# Fitting a minibinder to a helical face of a Fusarium AAA domain protein

A phenylalanine sits near the end of one target helix, forming a hydrophobic patch with a neighbouring isoleucine and a leucine from a strand. The target is an AAA domain-containing protein from Fusarium, and the binder is a helical miniprotein of 63 residues.

Target sequence: MPTAIKAPVVWINGFPGTGKKTIADSMKQLDPNITVLDNHKLIDPVDAVLSRDHLDYNIRRKQLRQAILQRFVRHPSSHGRLVVFTDFQSDNELGQSVAQEYSSAARHADRPFLPVYLTCGLEANIERVDNAERVASGTTKLLDQELLRDMRRRCELFRFQGYPGLMIDSTEKTALENAKKILDTVEGWRDAE

Starting binder: DEPIFKFLDVLFEPLSKKDRKFVSEVILKQLKGKKIDLEKIAKKHGPSEEIFKEVKEIYKKMN

The two are predicted to dock like this:
């Protein structure tokens, strides 16, 4: 008898403020068994104890990321639950290396892997970077928008070469519409077997 | 079975900002194998009573 297909690993890559977490949360609304692992939960533990210019910062980021991948992707207790990560990885050496940690963990666990690339129009993205944390600090809202413009100008998102992925858009599509599209895509994989 | 997995499970529940900072520091110190003074970390971050108790139970089972 063939082994039941293990639950997929979904990785949503997009610039800050494009709605990645809202889409992932909408996926969990549609299927409460989904585990949502937004990028702040992978960042905040390291930021709590190290400045970003610390020599070990990236090593600690990787250490935490690998512990999370072991717990929520590789460990057999996780194989029955779809897990969705949100991330922002640029098309550079570090971004490729980090993205490959996710695909490698899924491959190691023999779990389907769906990279999702989230696009958003520049002006919509600029307006959406506003959140409660930035409003509370007052001055960081302007600085965050200027940083995002510079980032959008200078960076491209990492995309897996020759690897099928899903393009989604948050300019006009709702988080629920995008969440449904992701879930329909991975459900189609289950039926193909 | 790994103690770190139980701390990670707590981290990825819906947590307040203070609770997340508390659990985050415990996780990083646990990953480095450092002895953890939970009361000191709790004083620093002010976690809720329920999260503090849960993390304390996990840590107690390790030691």
């Amino acid at each position: 008898m063939p082994t039941a297909i293990k639950a997929p690993v979904v990785w949503i890559n997009g610039f800050p403020g494009t709605g990645k977490k809202t889409i992932a949360d909408s996926m969990k609304q549609l299927d409460p068994n989904i585990t949502v692992l937004d990028n702040h939960k992978l960042i905040d533990p390291v930021d709590a104890v190290l400045s970003r210019d610390h020599l070990d910062y990236n090593i600690r980021r990787k250490q935490l990321r690998q512990a999370i991948l072991q717990r929520f992707v590789r460990h057999p207790s996780s194989h029955g639950r779809l897990v969705v990560f949100t991330d922002f990885q640029s098309d550079n050496e570090l971004g490729q290396s980090v993205a490959q940690e996710y695909s490698s963990a899924a491959r190691h666990a023999d779990r389907p892997f769906l990279p999702v690339y989230l696009t958003c129009g520049l002006e919509a993205n600029i307006e959406r970077v506003d959140n409660a944390e930035r409003v509370a600090s007052g001055t960081t809202k302007l600085l965050d928008q200027e940083l995002l413009r510079d980032m959008r100008r200078r960076c491209e998102l990492f995309r897996f070469q020759g690897y099928p992925g899903l393009m989604i858009d948050s300019t006009e599509k709702t988080a629920l519409e995008n969440a449904k599209k992701i879930l329909d895509t991975v459900e189609g994989w289950r039926d193909a077997e | 079975d790994e103690p770190i997995f139980k701390f990670l499970d707590v981290l990825f529940e819906p947590l307040s900002k203070k609770d997340r900072k508390f659990v985050s520091e415990v996780i990083l110190k646990q990953l480095k194998g450092k002895k953890i003074d939970l009361e000191k970390i709790a004083k620093k971050h002010g976690p809720s009573e329920e999260i503090f108790k849960e993390v304390k139970e996990i840590y107690k089972k390790m030691n």

Every structure and outcome here is computed, with designs judged at their predicted interfaces, and none is measured.

That phenylalanine is target F72, and the binder's F12 nestles among it and target L37, K41 and I68. Also in the binder's first helix, F5, L8 and D9 gather around target R71, while L11 touches target P45. The second helix runs from target P45 and V49 toward L64 and R60. Each mutant is made from the running best and compared with it.

## The second helix and the supporting scaffold

K32P is likely a major setback. Binder K32, at the end of the second helix, lies against target R60 despite their shared positive charge. Proline removes that charge, but the mutant cannot be docked with confidence, perhaps because proline lacks an amide hydrogen and strains the helix.

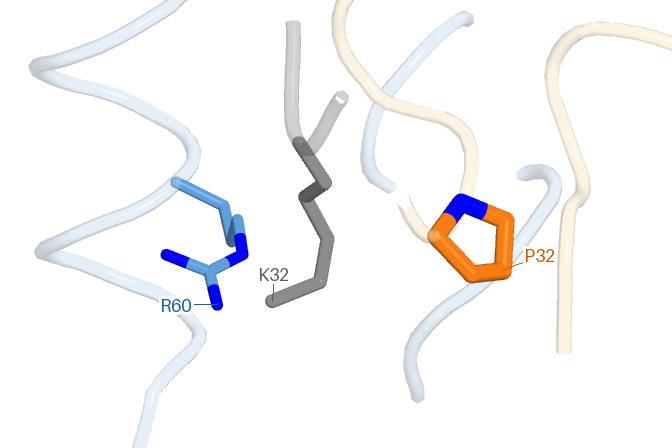
K32P laid onto the earlier design's pose near target R60, with the old side chain gray, the new one orange and target residues blue. In every panel, a dashed line is a polar contact in that particular model; a bond that most other predictions lack is treated as absent in the text.

In our computational screen, R20K+Y59F is predicted to weaken binding sharply. Neither binder R20, in the second helix, nor Y59, in the fourth, touches the target consistently, yet the mutant has no reliable placement. The contacts do not explain this.

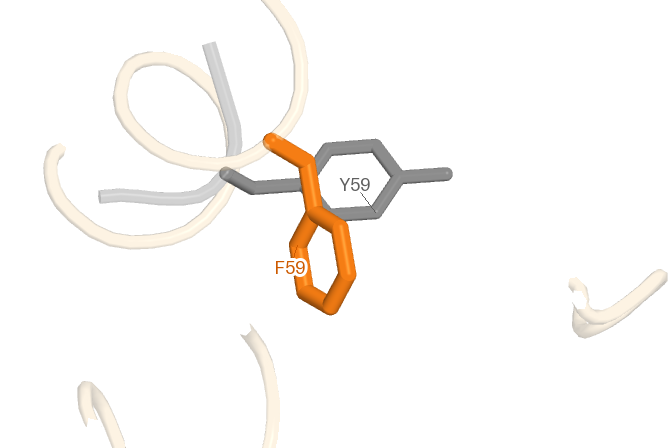
Y59F laid onto the earlier design's pose, with no target residue near enough to draw.

The K44Y mutant is expected to lose much of its affinity. Binder K44, in the third helix, has no lasting contact to give up, so the contacts cannot say why tyrosine leaves the docking uncertain.

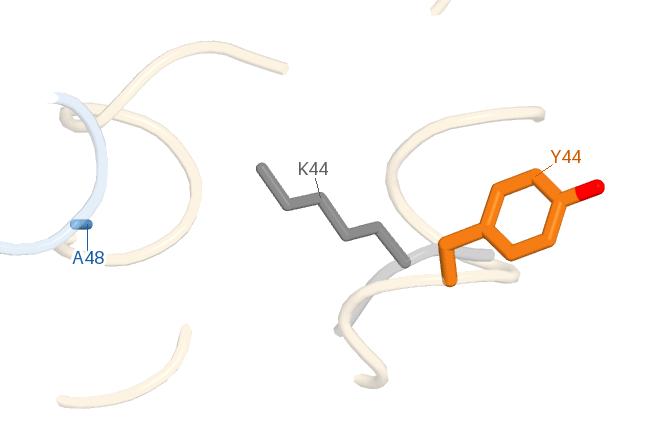
K44Y laid onto the earlier design's pose, with target A48.

K32A is likely an improvement, and becomes the running best. Where lysine pressed against target R60, alanine only grazes R60 and Q63. It plausibly relieves repulsion while suiting the helix better than proline. The binder's K34, in the following loop, now brings its own positive charge near R60.

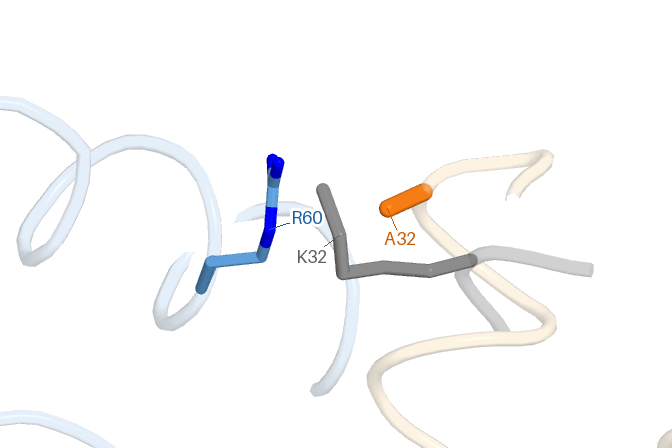
K32A beside target R60.

## The first helix, facing F72 and R71

L11M+F12S is predicted to weaken binding greatly. Binder residue 11 moves from target P45 to I68, and serine at 12 retains only F72. Binder L8 gains F72 and R20 forms a salt bridge with target D44, apparently too little to replace a large ring, though either substitution could contribute.

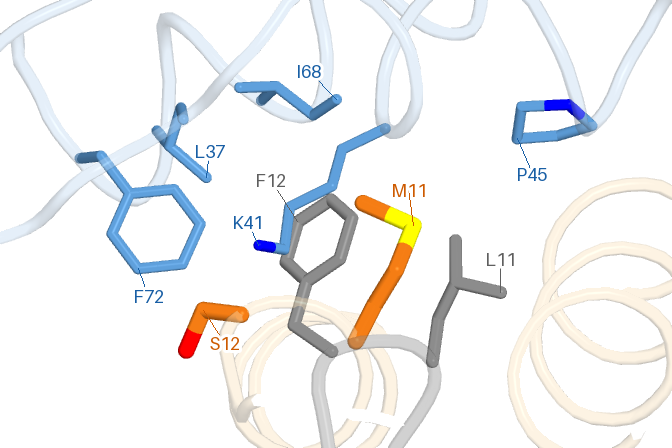
L11M+F12S with target L37, K41, P45, I68 and F72.

The F12W mutant is expected to lose a great deal of affinity. Tryptophan abandons target L37, I68 and F72 and lies against K41 and P45. The whole binder resettles, its F5 trading target Q70 and H75 for A67 and F72. The indole seems too large for the phenylalanine's seat.

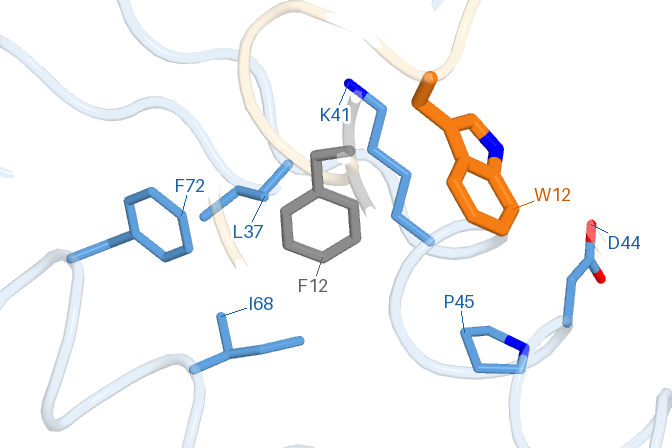
F12W with target L37, K41, D44, P45, I68 and F72.

D9H is likely a wash, so D9 stays. The binder's aspartate forms a salt bridge with target R71, whereas histidine makes no persistent contact. That bridge appears to contribute little, as is common when water competes for the charges.

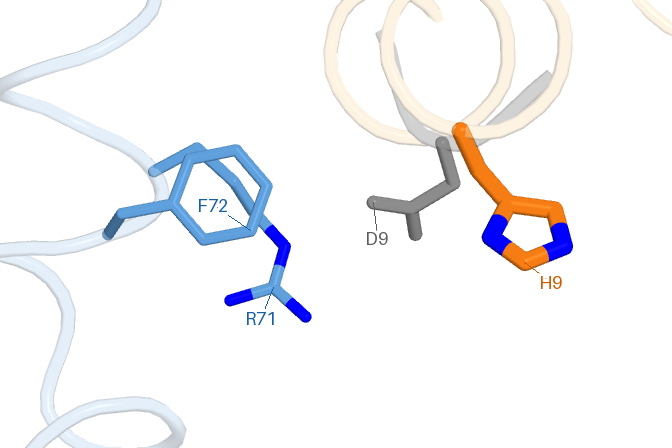
D9H with target R71 and F72.

The calculations predict much weaker binding for F12I+E25R. Isoleucine replaces the flat ring with a shorter, branched group, and arginine reverses the charge of binder E25, which rests against target V49 from the second helix. No trustworthy complex emerges, and the two effects cannot be separated.

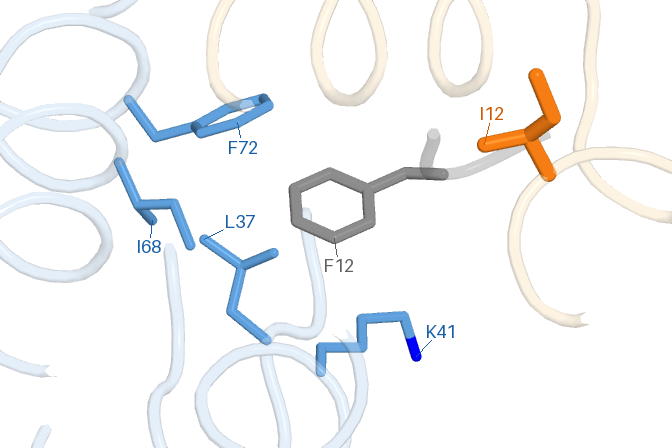
F12I laid onto the earlier design's pose, with target L37, K41, I68 and F72.

The F12Y mutant is expected to keep about the affinity of the running best, which retains F12. Tyrosine holds target L37, K41 and F72, loses I68, and hydrogen-bonds to the K41 backbone. The ring still fits, and the new bond may offset the lost packing.

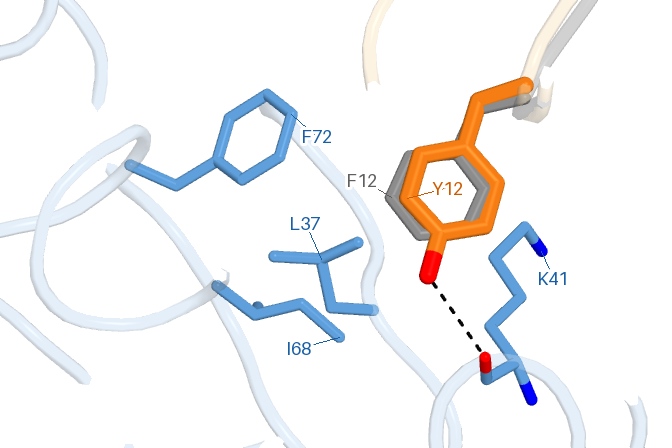
F12Y with target L37, K41, I68 and F72.

D1N+F12A is likely a setback. At the binder's N-terminus, asparagine brushes target H75 where aspartate had no regular partner. Alanine keeps F72 but gives up the ring's packing with target L37, K41 and I68. The backbone of binder residues 11 to 13 now hydrogen-bonds to K41, while L8 trades I68 for F72 and L11 leaves P45. Lost hydrophobic burial is the likelier cause, although this pair does not isolate it.

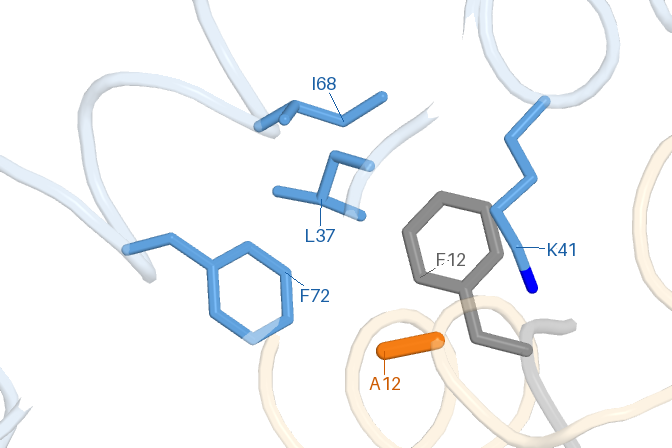
F12A with target L37, K41, I68 and F72.

Our screen predicts that F5Y+F12H weakens binding severely. Tyrosine preserves binder F5's contacts with target Q70, R71 and H75. Histidine touches only T35 and F72, and binder L11 loses target P45. Suspicion falls on the smaller, more polar ring at 12, but both substitutions are present.

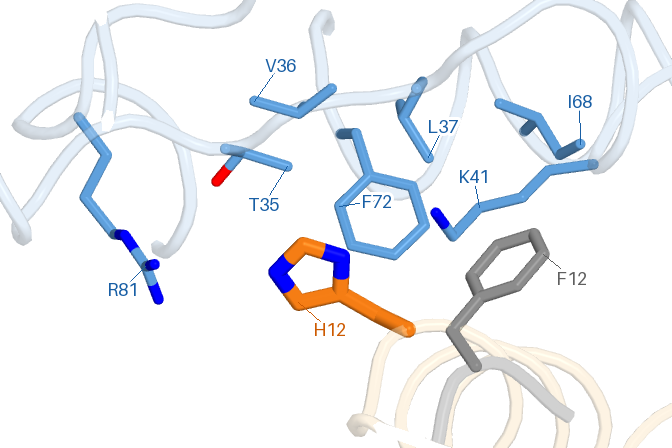
F12H with target T35, V36, L37, K41, I68, F72 and R81.

## The flanks at P45 and R60

The R20F+K34E mutant is expected to gain affinity, and takes over as the running best, with K32A retained. Binder residue 20, previously without a stable contact, now lays a ring across target D44, P45 and A48. In the loop, glutamate turns repulsion from target R60 into a salt bridge. Added burial and complementary charge both make sense, and their shares are unknown.

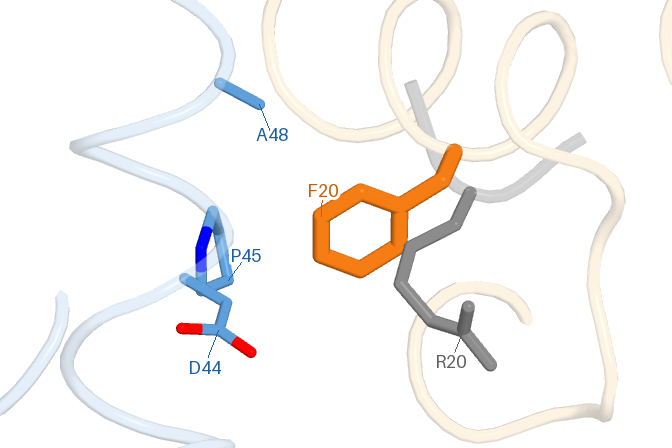
R20F with target D44, P45 and A48.

## The first helix and its adjoining loop

F5W+F12Y is likely a step backward. Tryptophan keeps target R71 and H75 but loses Q70, and tyrosine again exchanges I68 for a hydrogen bond to the K41 backbone. Since F12Y alone was neutral, F5W is the stronger suspect, though that comparison used an earlier running best.

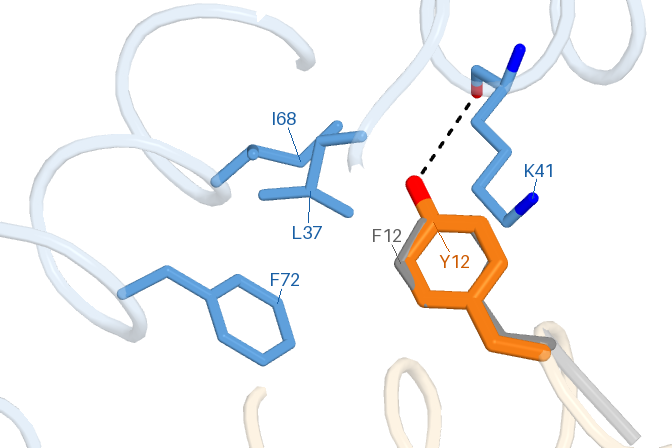
F12Y with target L37, K41, I68 and F72.

P14D is predicted to leave binding essentially unchanged, and is not carried forward. In the loop after the binder's first helix, neither proline nor aspartate engages the target steadily, which probably explains the tolerance.

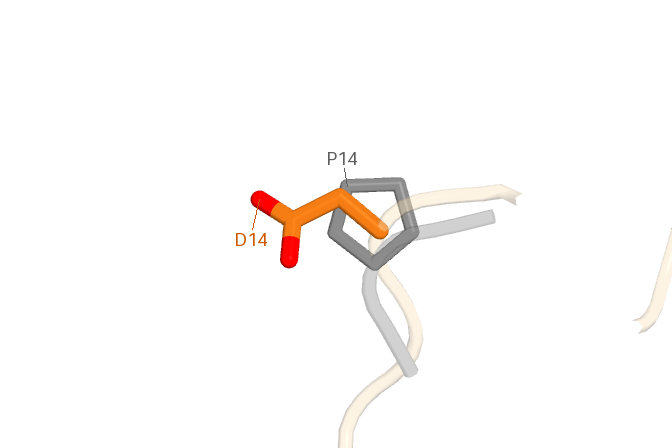
P14D, with no target residue near enough to draw.

## Across both binding helices

The E25P+E34R mutant is expected to lose affinity heavily. Proline loses target V49 and may kink the second helix, while arginine replaces the salt bridge to target R60 with repulsion. The binder shifts, its F20 leaving target A48 and its L31 leaving Q63 and A67. Either substitution could be responsible.

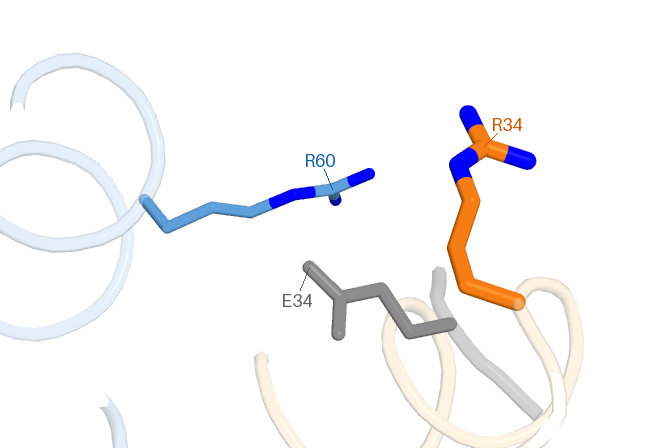
E34R near target R60, with the old binder laid onto the new pose.

F12A+F20Y is likely a large setback. Alanine again keeps only target F72 from the ring's packing partners. Tyrosine at 20 leaves target D44, P45 and A48 to lie against K41 and hydrogen-bond with it, as does the backbone of binder L11. These polar bonds seem a poor exchange for the lost packing, though neither substitution is isolated.

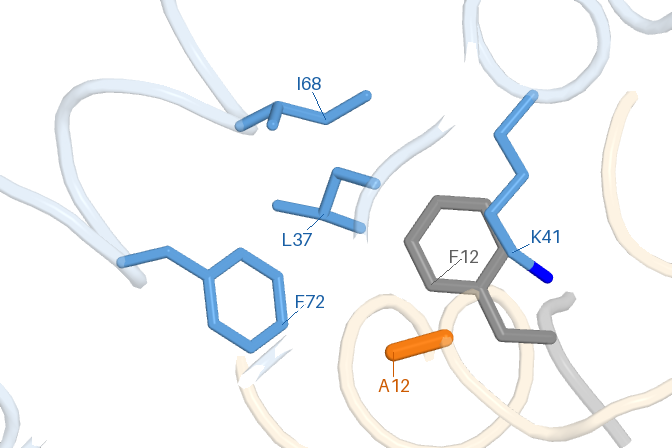
F12A with target L37, K41, I68 and F72.

In the calculations, F12L weakens binding. Leucine reaches target L37, K41 and F72 but misses I68, and binder F20 slips off target A48. Unlike tyrosine, it offers no hydrogen bond in return, which suggests that hydrophobicity alone is insufficient here.

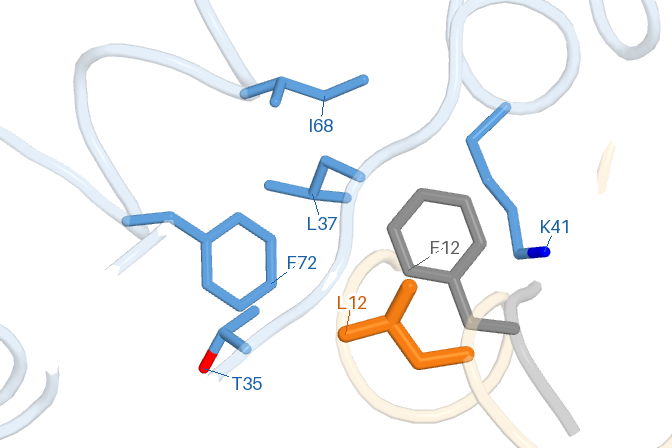
F12L with target T35, L37, K41, I68 and F72.

The S24H+L31I mutant is expected to bind far more weakly. In the second helix, the small serine fits against target P45, whereas histidine merely skims L42, I43 and L64. Isoleucine at 31 keeps target Q63 and L64 but loses A67. Binder F12 trades target K41 for L42, L11 loses P45 and F20 loses D44. Extra bulk at 24 or altered branching at 31 may unseat the helices.

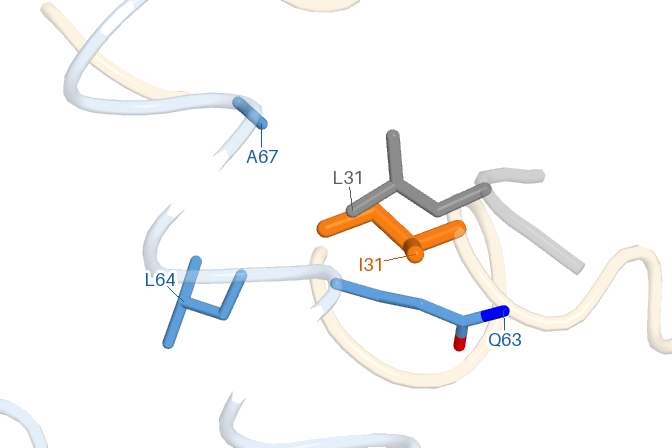
L31I with target Q63, L64 and A67.

## What the target asks of a binder

The best design overall carries R20F+K32A+K34E and is predicted to bind more strongly than the start.

Final binder: DEPIFKFLDVLFEPLSKKDFKFVSEVILKQLAGEKIDLEKIAKKHGPSEEIFKEVKEIYKKMN

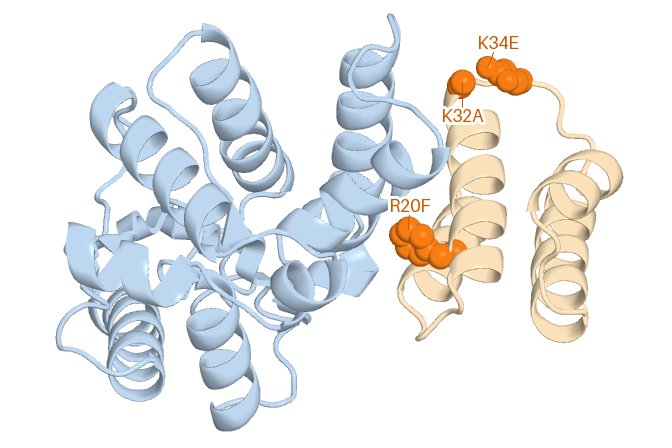
The final complex, with the target pale blue, the binder pale orange and side chains that differ from the start shown as orange spheres.

The predictions favor a phenylalanine-sized ring at binder position 12, set among target L37, K41, I68 and F72. Tyrosine is tolerated, but tryptophan and leucine fare worse, as does every paired mutant with a smaller residue there. They also favor phenylalanine at 20 over target D44, P45 and A48 together with glutamate at 34 facing R60, and a small, neutral alanine at 32.

The modelled interface also rests on binder F5 against target Q70, R71 and H75, a small serine at 24 beside P45, E25 against V49, and leucines at 8, 11, 28 and 31 covering the helical face. None of these is varied alone, so the case for keeping them is less direct. The D9 salt bridge appears dispensable, and position 14 accepts aspartate.

The predictions argue against positive charge near target R60, proline in the binder's second helix, and trading hydrophobic packing for backbone hydrogen bonds. They also call for care away from the interface, where a substitution such as K44Y can undo the modelled complex.